# Mutations in a minibinder against a RiboL-PSP-HEPN domain protein

The binder covers a mostly helical surface of a RiboL-PSP-HEPN domain-containing protein from Pseudomonadota, a hydrophobic patch bordered by charged side chains. All structures and binding outcomes are computed, and none has been checked by experiment.

Target: MATRKLRPIKKKKPYTDASDEEKVARNWTKTLGLFERGEYSASTLRAAITLELMVNFAIREELVVEKGLPLEFVDKLLKDANGITRKYQGIFLPIMLEYEEHDELKTLWNSHIKKVNERRNRIAHGGEFDNKKAVKELLQMAHHVLERIVVIFGSTQTFRAPG

Starting binder: MSEEEEIFDEEQGKILKRIIKAWENKDVKGLREIFSSSEDSEVGEHFKGLADDLLEALEESEKKR

Folding the sequences together gives this model.
Amino acid sequence: MATRKLRPIKKKKPYTDASDEEKVARNWTKTLGLFERGEYSASTLRAAITLELMVNFAIREELVVEKGLPLEFVDKLLKDANGITRKYQGIFLPIMLEYEEHDELKTLWNSHIKKVNERRNRIAHGGEFDNKKAVKELLQMAHHVLERIVVIFGSTQTFRAPG
Amino acid sequence: MSEEEEIFDEEQGKILKRIIKAWENKDVKGLREIFSSSEDSEVGEHFKGLADDLLEALEESEKKR
């Protein structure tokens, strides 16, 4: 890798899968609703789903919109990638390596996304009971990731902050 | 995450970057070489199933020149 550059932000989106952004927004709204109803474990699981969908959005923006790869290829690539770790570590970080934003995205993995995913895994496998304070902190981590990816990719979408 | 999964992710990333560069350069021969050289691994099987879509799209583009 010689010299990295800032990722270009395109004002016009000649092609984008609007269903990605709609899925992210819908799942984030459900995440907050579950939290407000006190369903803390379910909210954590939904937040993890929301982050994975946001990673799908980001990968498609880079590979289809920016790089021009065929949609069918990218769809199969994402379908075959099992879970957020494989998508982020095996696809997203490598394709973003040419950009200055790569280092921020790697930090987001270590400081935010990985923690949400690890908590999701503990709930799924260990039967751990969550509480309001812990889940609110986790949702704040997820929210931060959503906002940072929106800025990096130039989306106009906004996300209500948890609680 | 197992060491095997980390190795898969690292190899997938390297191959994907090569695919993107070959695609940007419209390098059909390079794409064929990448897919054939990856064939004997879990990563290779993954990309083998995807290769036809890329090669077909690029070859169709070359015919329209």

The patch includes target Leu63, Phe73, Leu77, Ile91, Pro94 and Ile95 and the loop from Gly68 to Pro70, with Lys67, Lys76, Asp80 and Arg86 around it. Binder helix 1 supplies most contacts, supported by helices 3 and 4. Each trial mutates the running best, initially the starting binder.

Trial 1. After Phe8 to Met, Ile19 to Phe, Trp23 to Phe and Ala57 to Phe, the binder shows a large predicted loss in affinity. No reliable bound arrangement emerges. Binder Trp23 had lain against target Gly68, Leu69 and Pro70, making a hydrogen bond to the Gly68 backbone that a Phe side chain cannot form, but no single mutation can be blamed.

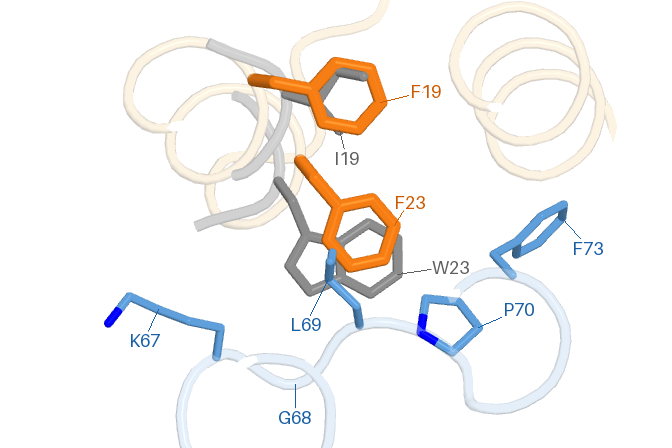
Trp23 to Phe and Ile19 to Phe near target Lys67 to Pro70 and Phe73, with old side chains gray, new ones orange and target residues blue. Dashes in these pictures mark polar contacts in a single prediction; the description keeps to bonds found in a majority of the models.

Trial 2. Lys17 to Arg, in helix 1, has the predicted consequence of strengthened binding. Lys touches target Pro94, whereas Arg also reaches Leu97. The charge is unchanged, so the gain probably reflects the longer side chain covering more nonpolar surface. Arg17 is carried forward.

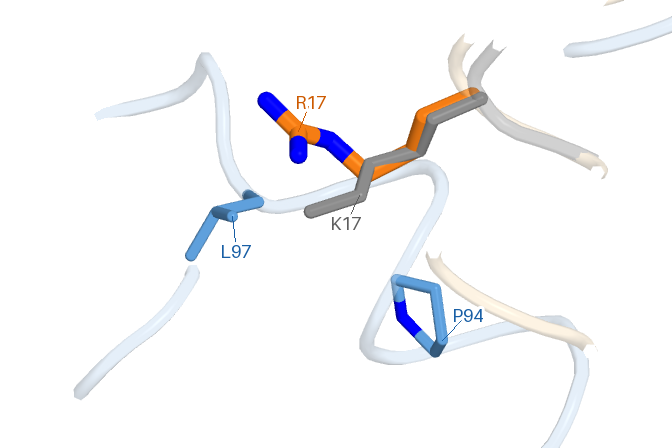
Lys17 to Arg beside target Pro94 and Leu97.

Trial 3. Ala57 to Val, in helix 4, yields a binder expected to grip the target about as firmly as the running best. Val rests on target Pro70, which Ala only grazes, but this small hydrophobic addition seems to matter little. Ala57 stays.

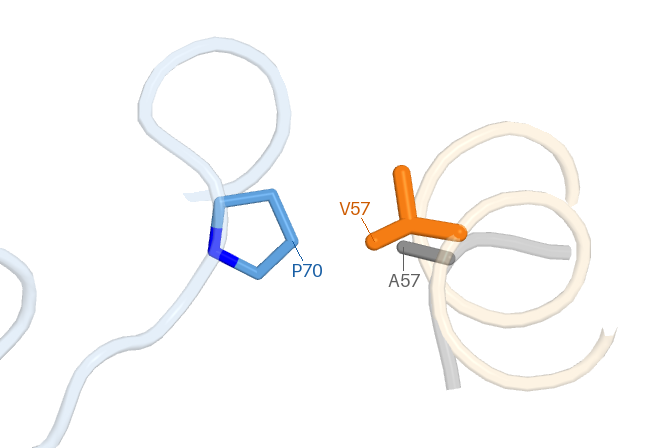
Ala57 to Val beside target Pro70.

Trial 4. With Gln12 to Leu, in helix 1, the modelled interaction is reinforced. A hydrogen bond to the backbone of target Gly90 gives way to packing against that residue. Binder Gly13 gains a backbone hydrogen bond with Gly90 and binder Asp9 packs against target Arg86, while binder Met1 loses target Gln89. A nonpolar side chain plausibly suits the edge of the hydrophobic patch. Leu12 is kept.

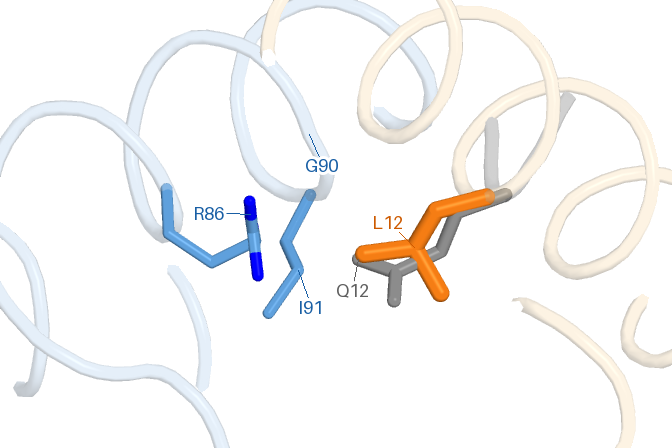
Gln12 to Leu near target Arg86, Gly90 and Ile91.

Trial 5. The variant with Leu12 to Phe and Glu24 to Asp shows essentially unchanged predicted binding. Phe reaches target Leu77 and Ile91 instead of Gly90, and binder Ala57 settles on target Pro70. The shorter Asp loses target Lys67, and the Asp9 packing and Gly13 hydrogen bond just gained disappear. Gains and losses may cancel, and neither mutation is kept.

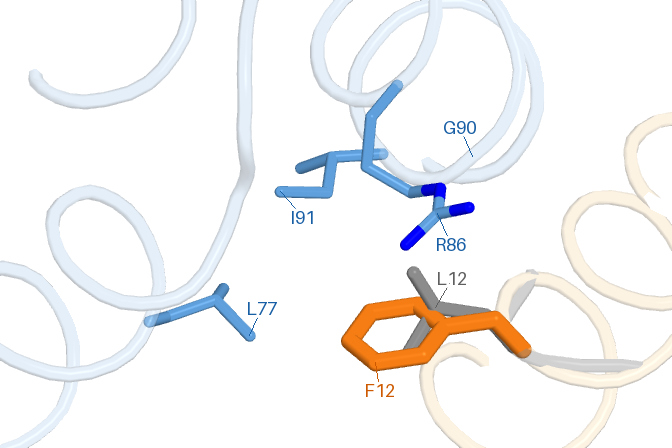
Leu12 to Phe among target Leu77, Arg86, Gly90 and Ile91.

Trial 6. Against the target, His46 to Asn, in helix 3, makes for a binder of similar computed affinity. His lies against target Asp80, while the smaller Asn only brushes Asp80 and Lys76, suggesting that the His contact contributes little. His46 stays.

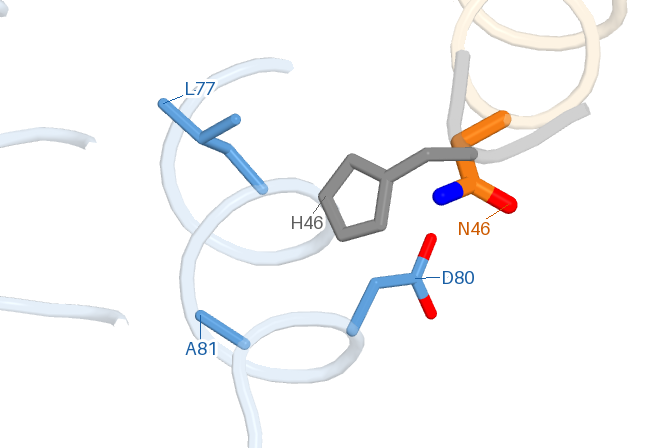
His46 to Asn near target Leu77, Asp80 and Ala81.

Trial 7. After Phe8 to Ala, in helix 1, predicted affinity falls relative to the running best. The ring packs against target Arg86, which Ala cannot reach. Aromatic faces pair well with arginine, and losing this pairing likely explains the decline. Phe8 is retained.

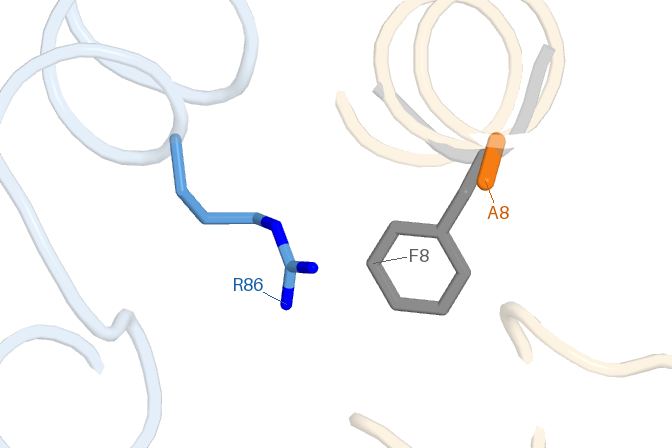
Phe8 to Ala beside target Arg86.

Trial 8. Leu54 to Tyr, in helix 4, has the predicted consequence of weakened binding. Both side chains contact target Pro70 and Phe73, so the contacts do not explain the loss. The larger, more polar ring may fit this nonpolar spot less well. Leu54 stays.

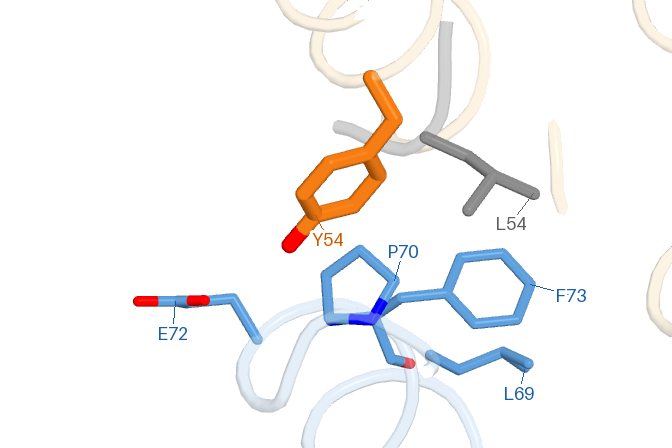
Leu54 to Tyr near target Leu69, Pro70, Glu72 and Phe73.

Trial 9. Met1 to Gln together with Leu50 to Ile yields a binder predicted to grip more firmly than the running best. Binder residue 1 still touches target Thr85, and residue 50, in the loop before helix 4, still touches target Phe73 and Lys76. These contacts neither explain the gain nor assign it to one mutation. Both are carried forward.

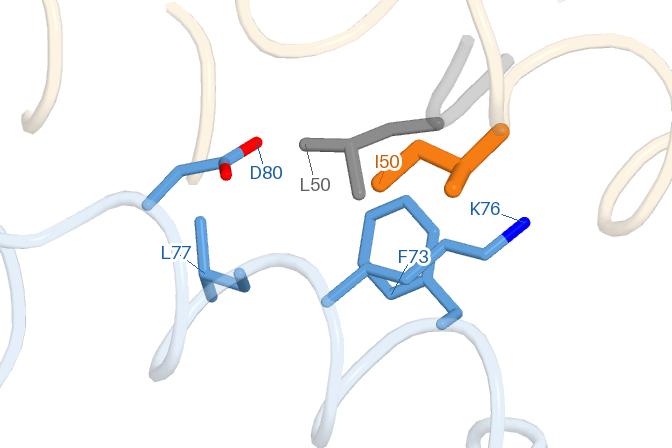
Leu50 to Ile near target Phe73, Lys76, Leu77 and Asp80.

Trial 10. With Glu24 to Gln and Ala57 to Lys, the modelled interaction is about as strong as before. Gln keeps the packing against target Lys67 but loses the salt bridge, and binder Trp23 loses a hydrogen bond to the Lys67 backbone. Binder Lys57 meets target Pro70 and forms a salt bridge with Glu72, perhaps compensating. Neither mutation is adopted.

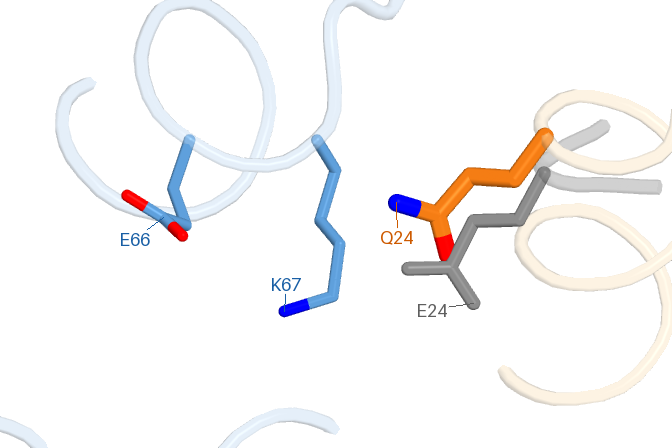
Glu24 to Gln near target Glu66 and Lys67.

Trial 11. The Leu16 to Ile variant shows about the same predicted binding. Midway along helix 1, Ile keeps target Leu77 and Ile91 but loses Ile95, while binder Ile19 gains target Phe73. The patch appears to accept either aliphatic shape. Leu16 stays.

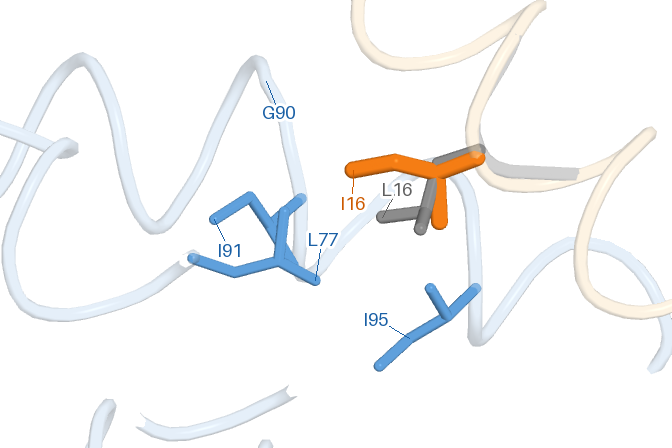
Leu16 to Ile among target Leu77, Gly90, Ile91 and Ile95.

Trial 12. Ile20 to Val, in helix 1, makes for a binder of comparable computed affinity. The shorter side chain gives up target Leu63 and Ile95, keeps Lys67 and picks up Leu69, apparently an even exchange of hydrophobic contacts. The running best keeps Ile20.

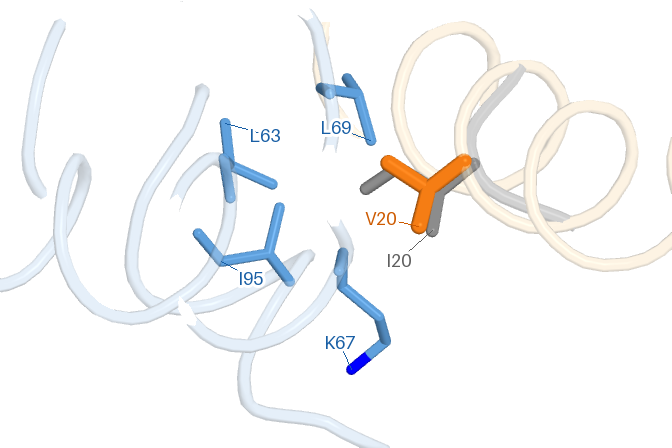
Ile20 to Val among target Leu63, Lys67, Leu69 and Ile95.

Trial 13. After Phe8 to Tyr, Gly13 to Ile, Arg17 to Lys and Phe47 to Tyr, predicted affinity drops sharply, and the binder's placement becomes uncertain. Ile adds bulk where the binder backbone meets target Gly90, and Tyr47 adds a hydroxyl where Phe lay against target Phe73 and Leu77. Lys17 also reverses an earlier gain. Any of the four may contribute, and all are discarded.

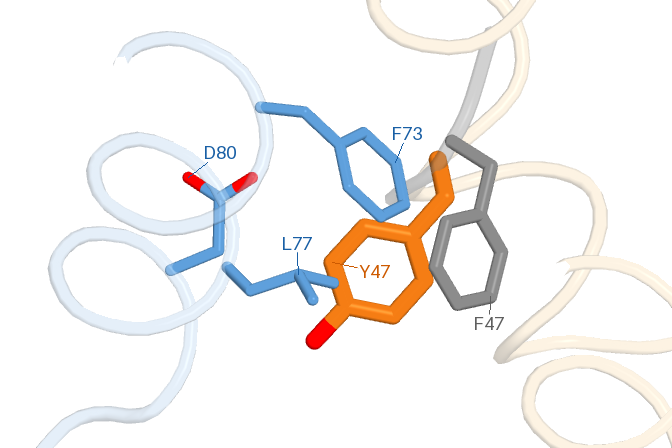
Phe47 to Tyr near target Phe73, Leu77 and Asp80.

Trial 14. Asp53 to His, in helix 4, has the predicted consequence of preserved binding. A salt bridge with target Lys76 is replaced by packing against Glu72, suggesting that this charge pair is dispensable or easily offset. Asp53 stays.

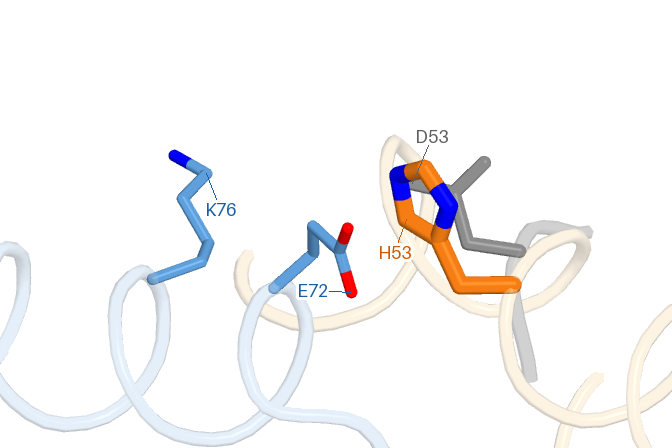
Asp53 to His near target Glu72 and Lys76.

Trial 15. Phe8 to Trp with Leu54 to Tyr yields a binder expected to grip far less firmly. Trp still covers target Arg86. Tyr loses target Leu69 but hydrogen-bonds to Glu72 and to the backbone of Glu72 and Phe73. Binder Ile20 gains Leu69, while binder Gln1, Asp9 and Trp23 lose contacts with target Thr85, Gln89 and Lys67, respectively. Tyr54 was already unfavorable alone, and the two larger rings may unsettle helix 1. Both are discarded.

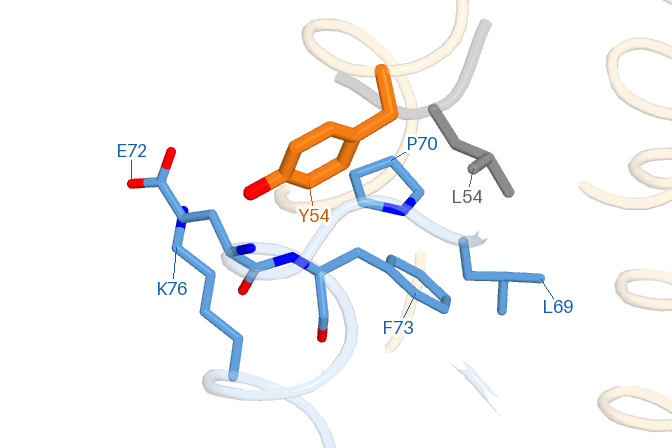
Leu54 to Tyr near target Leu69, Pro70, Glu72, Phe73 and Lys76.

Trial 16. With Asp9 to Tyr and Arg17 to Tyr, the modelled interaction is severely undermined. Tyr9 still touches target Arg86 and Gly90 but loses Gln89 and the Arg86 salt bridge. Tyr17 holds neither target Pro94 nor Leu97. Binder Gly13 also loses its hydrogen bond, and binder Phe47 loses target Leu77. The damage cannot be apportioned, and neither mutation is kept.

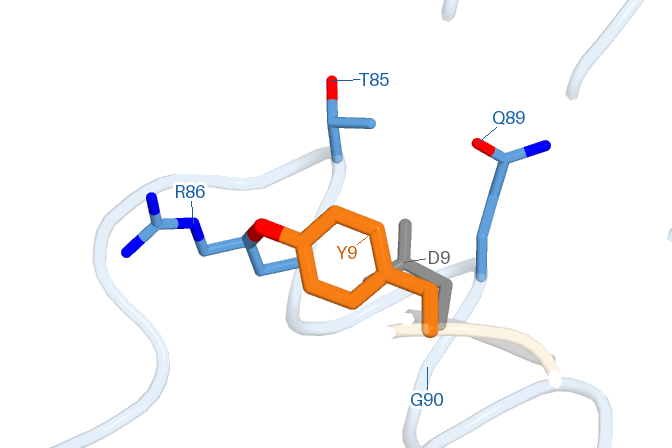
Asp9 to Tyr near target Thr85, Arg86, Gln89 and Gly90.

Trial 17. The variant with Glu11 to Val, Ile20 to Val, His46 to Phe and Asp53 to Gly shows better predicted binding. Binder residue 11 has no lasting target contact in either form, Val20 repeats its earlier neutral exchange, and Gly53 gives up the salt bridge to target Lys76. Binder Phe46 spans target Leu77, Asp80 and Ala81, where His met only Asp80. Binder Trp23 loses its bond to the target Lys67 backbone, and binder Phe47 loses Leu77. The wider hydrophobic cover of Phe46 is a plausible but unisolated cause. All four are kept.

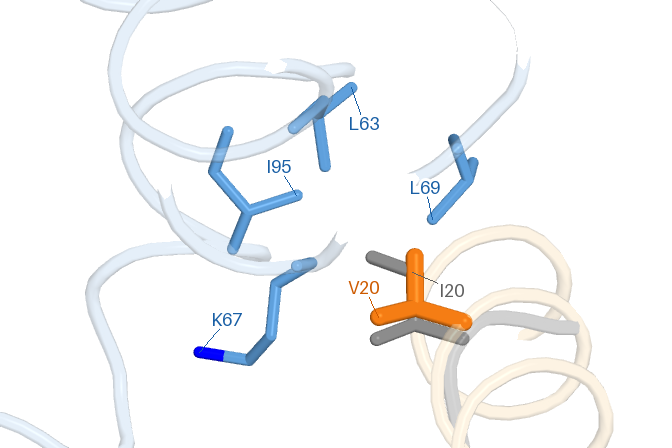
Ile20 to Val near target Leu63, Lys67, Leu69 and Ile95.

This variant is the best overall, with a confidently modelled interface and far better predicted binding than the start. Its changes are Gln1, Val11, Leu12, Arg17, Val20, Phe46, Ile50 and Gly53.

Final binder: QSEEEEIFDEVLGKILRRIVKAWENKDVKGLREIFSSSEDSEVGEFFKGIADGLLEALEESEKKR

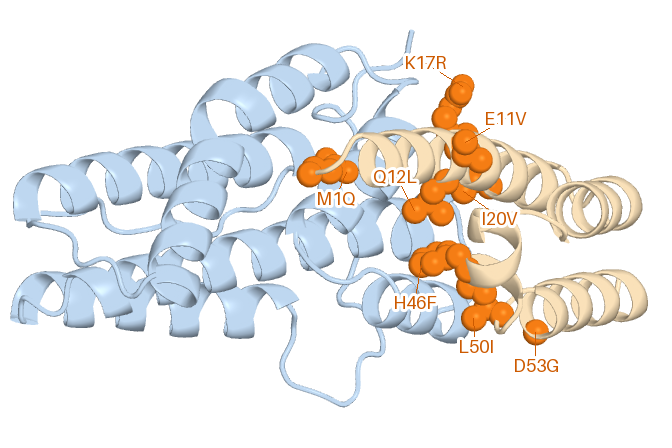
The final complex, with the target pale blue, the binder pale orange and side chains that differ from the start as orange spheres.

Along binder helix 1, the predictions favor Phe8 against target Arg86, nonpolar Leu12 at target Gly90, and Arg17 across target Pro94 and Leu97. Binder positions 16 and 20 cover the hydrophobic patch and each tolerate a similar aliphatic residue. Binder Asp9, paired with Arg86, Gly13, against Gly90, and Trp23, on the target loop, appear worth preserving, although none was changed alone.

Elsewhere, the predictions favor binder Leu54 on target Pro70 and Phe73 and, less certainly, Phe46 over target Leu77 and Ile50 beside Phe73. Binder positions 24, 53 and 57 seem tolerant, and exchanging their salt bridges makes little computed difference. The predictions argue against shrinking Phe8 to Ala, placing Tyr at position 54, and introducing several bulky residues at once where the binder already lies close to the target.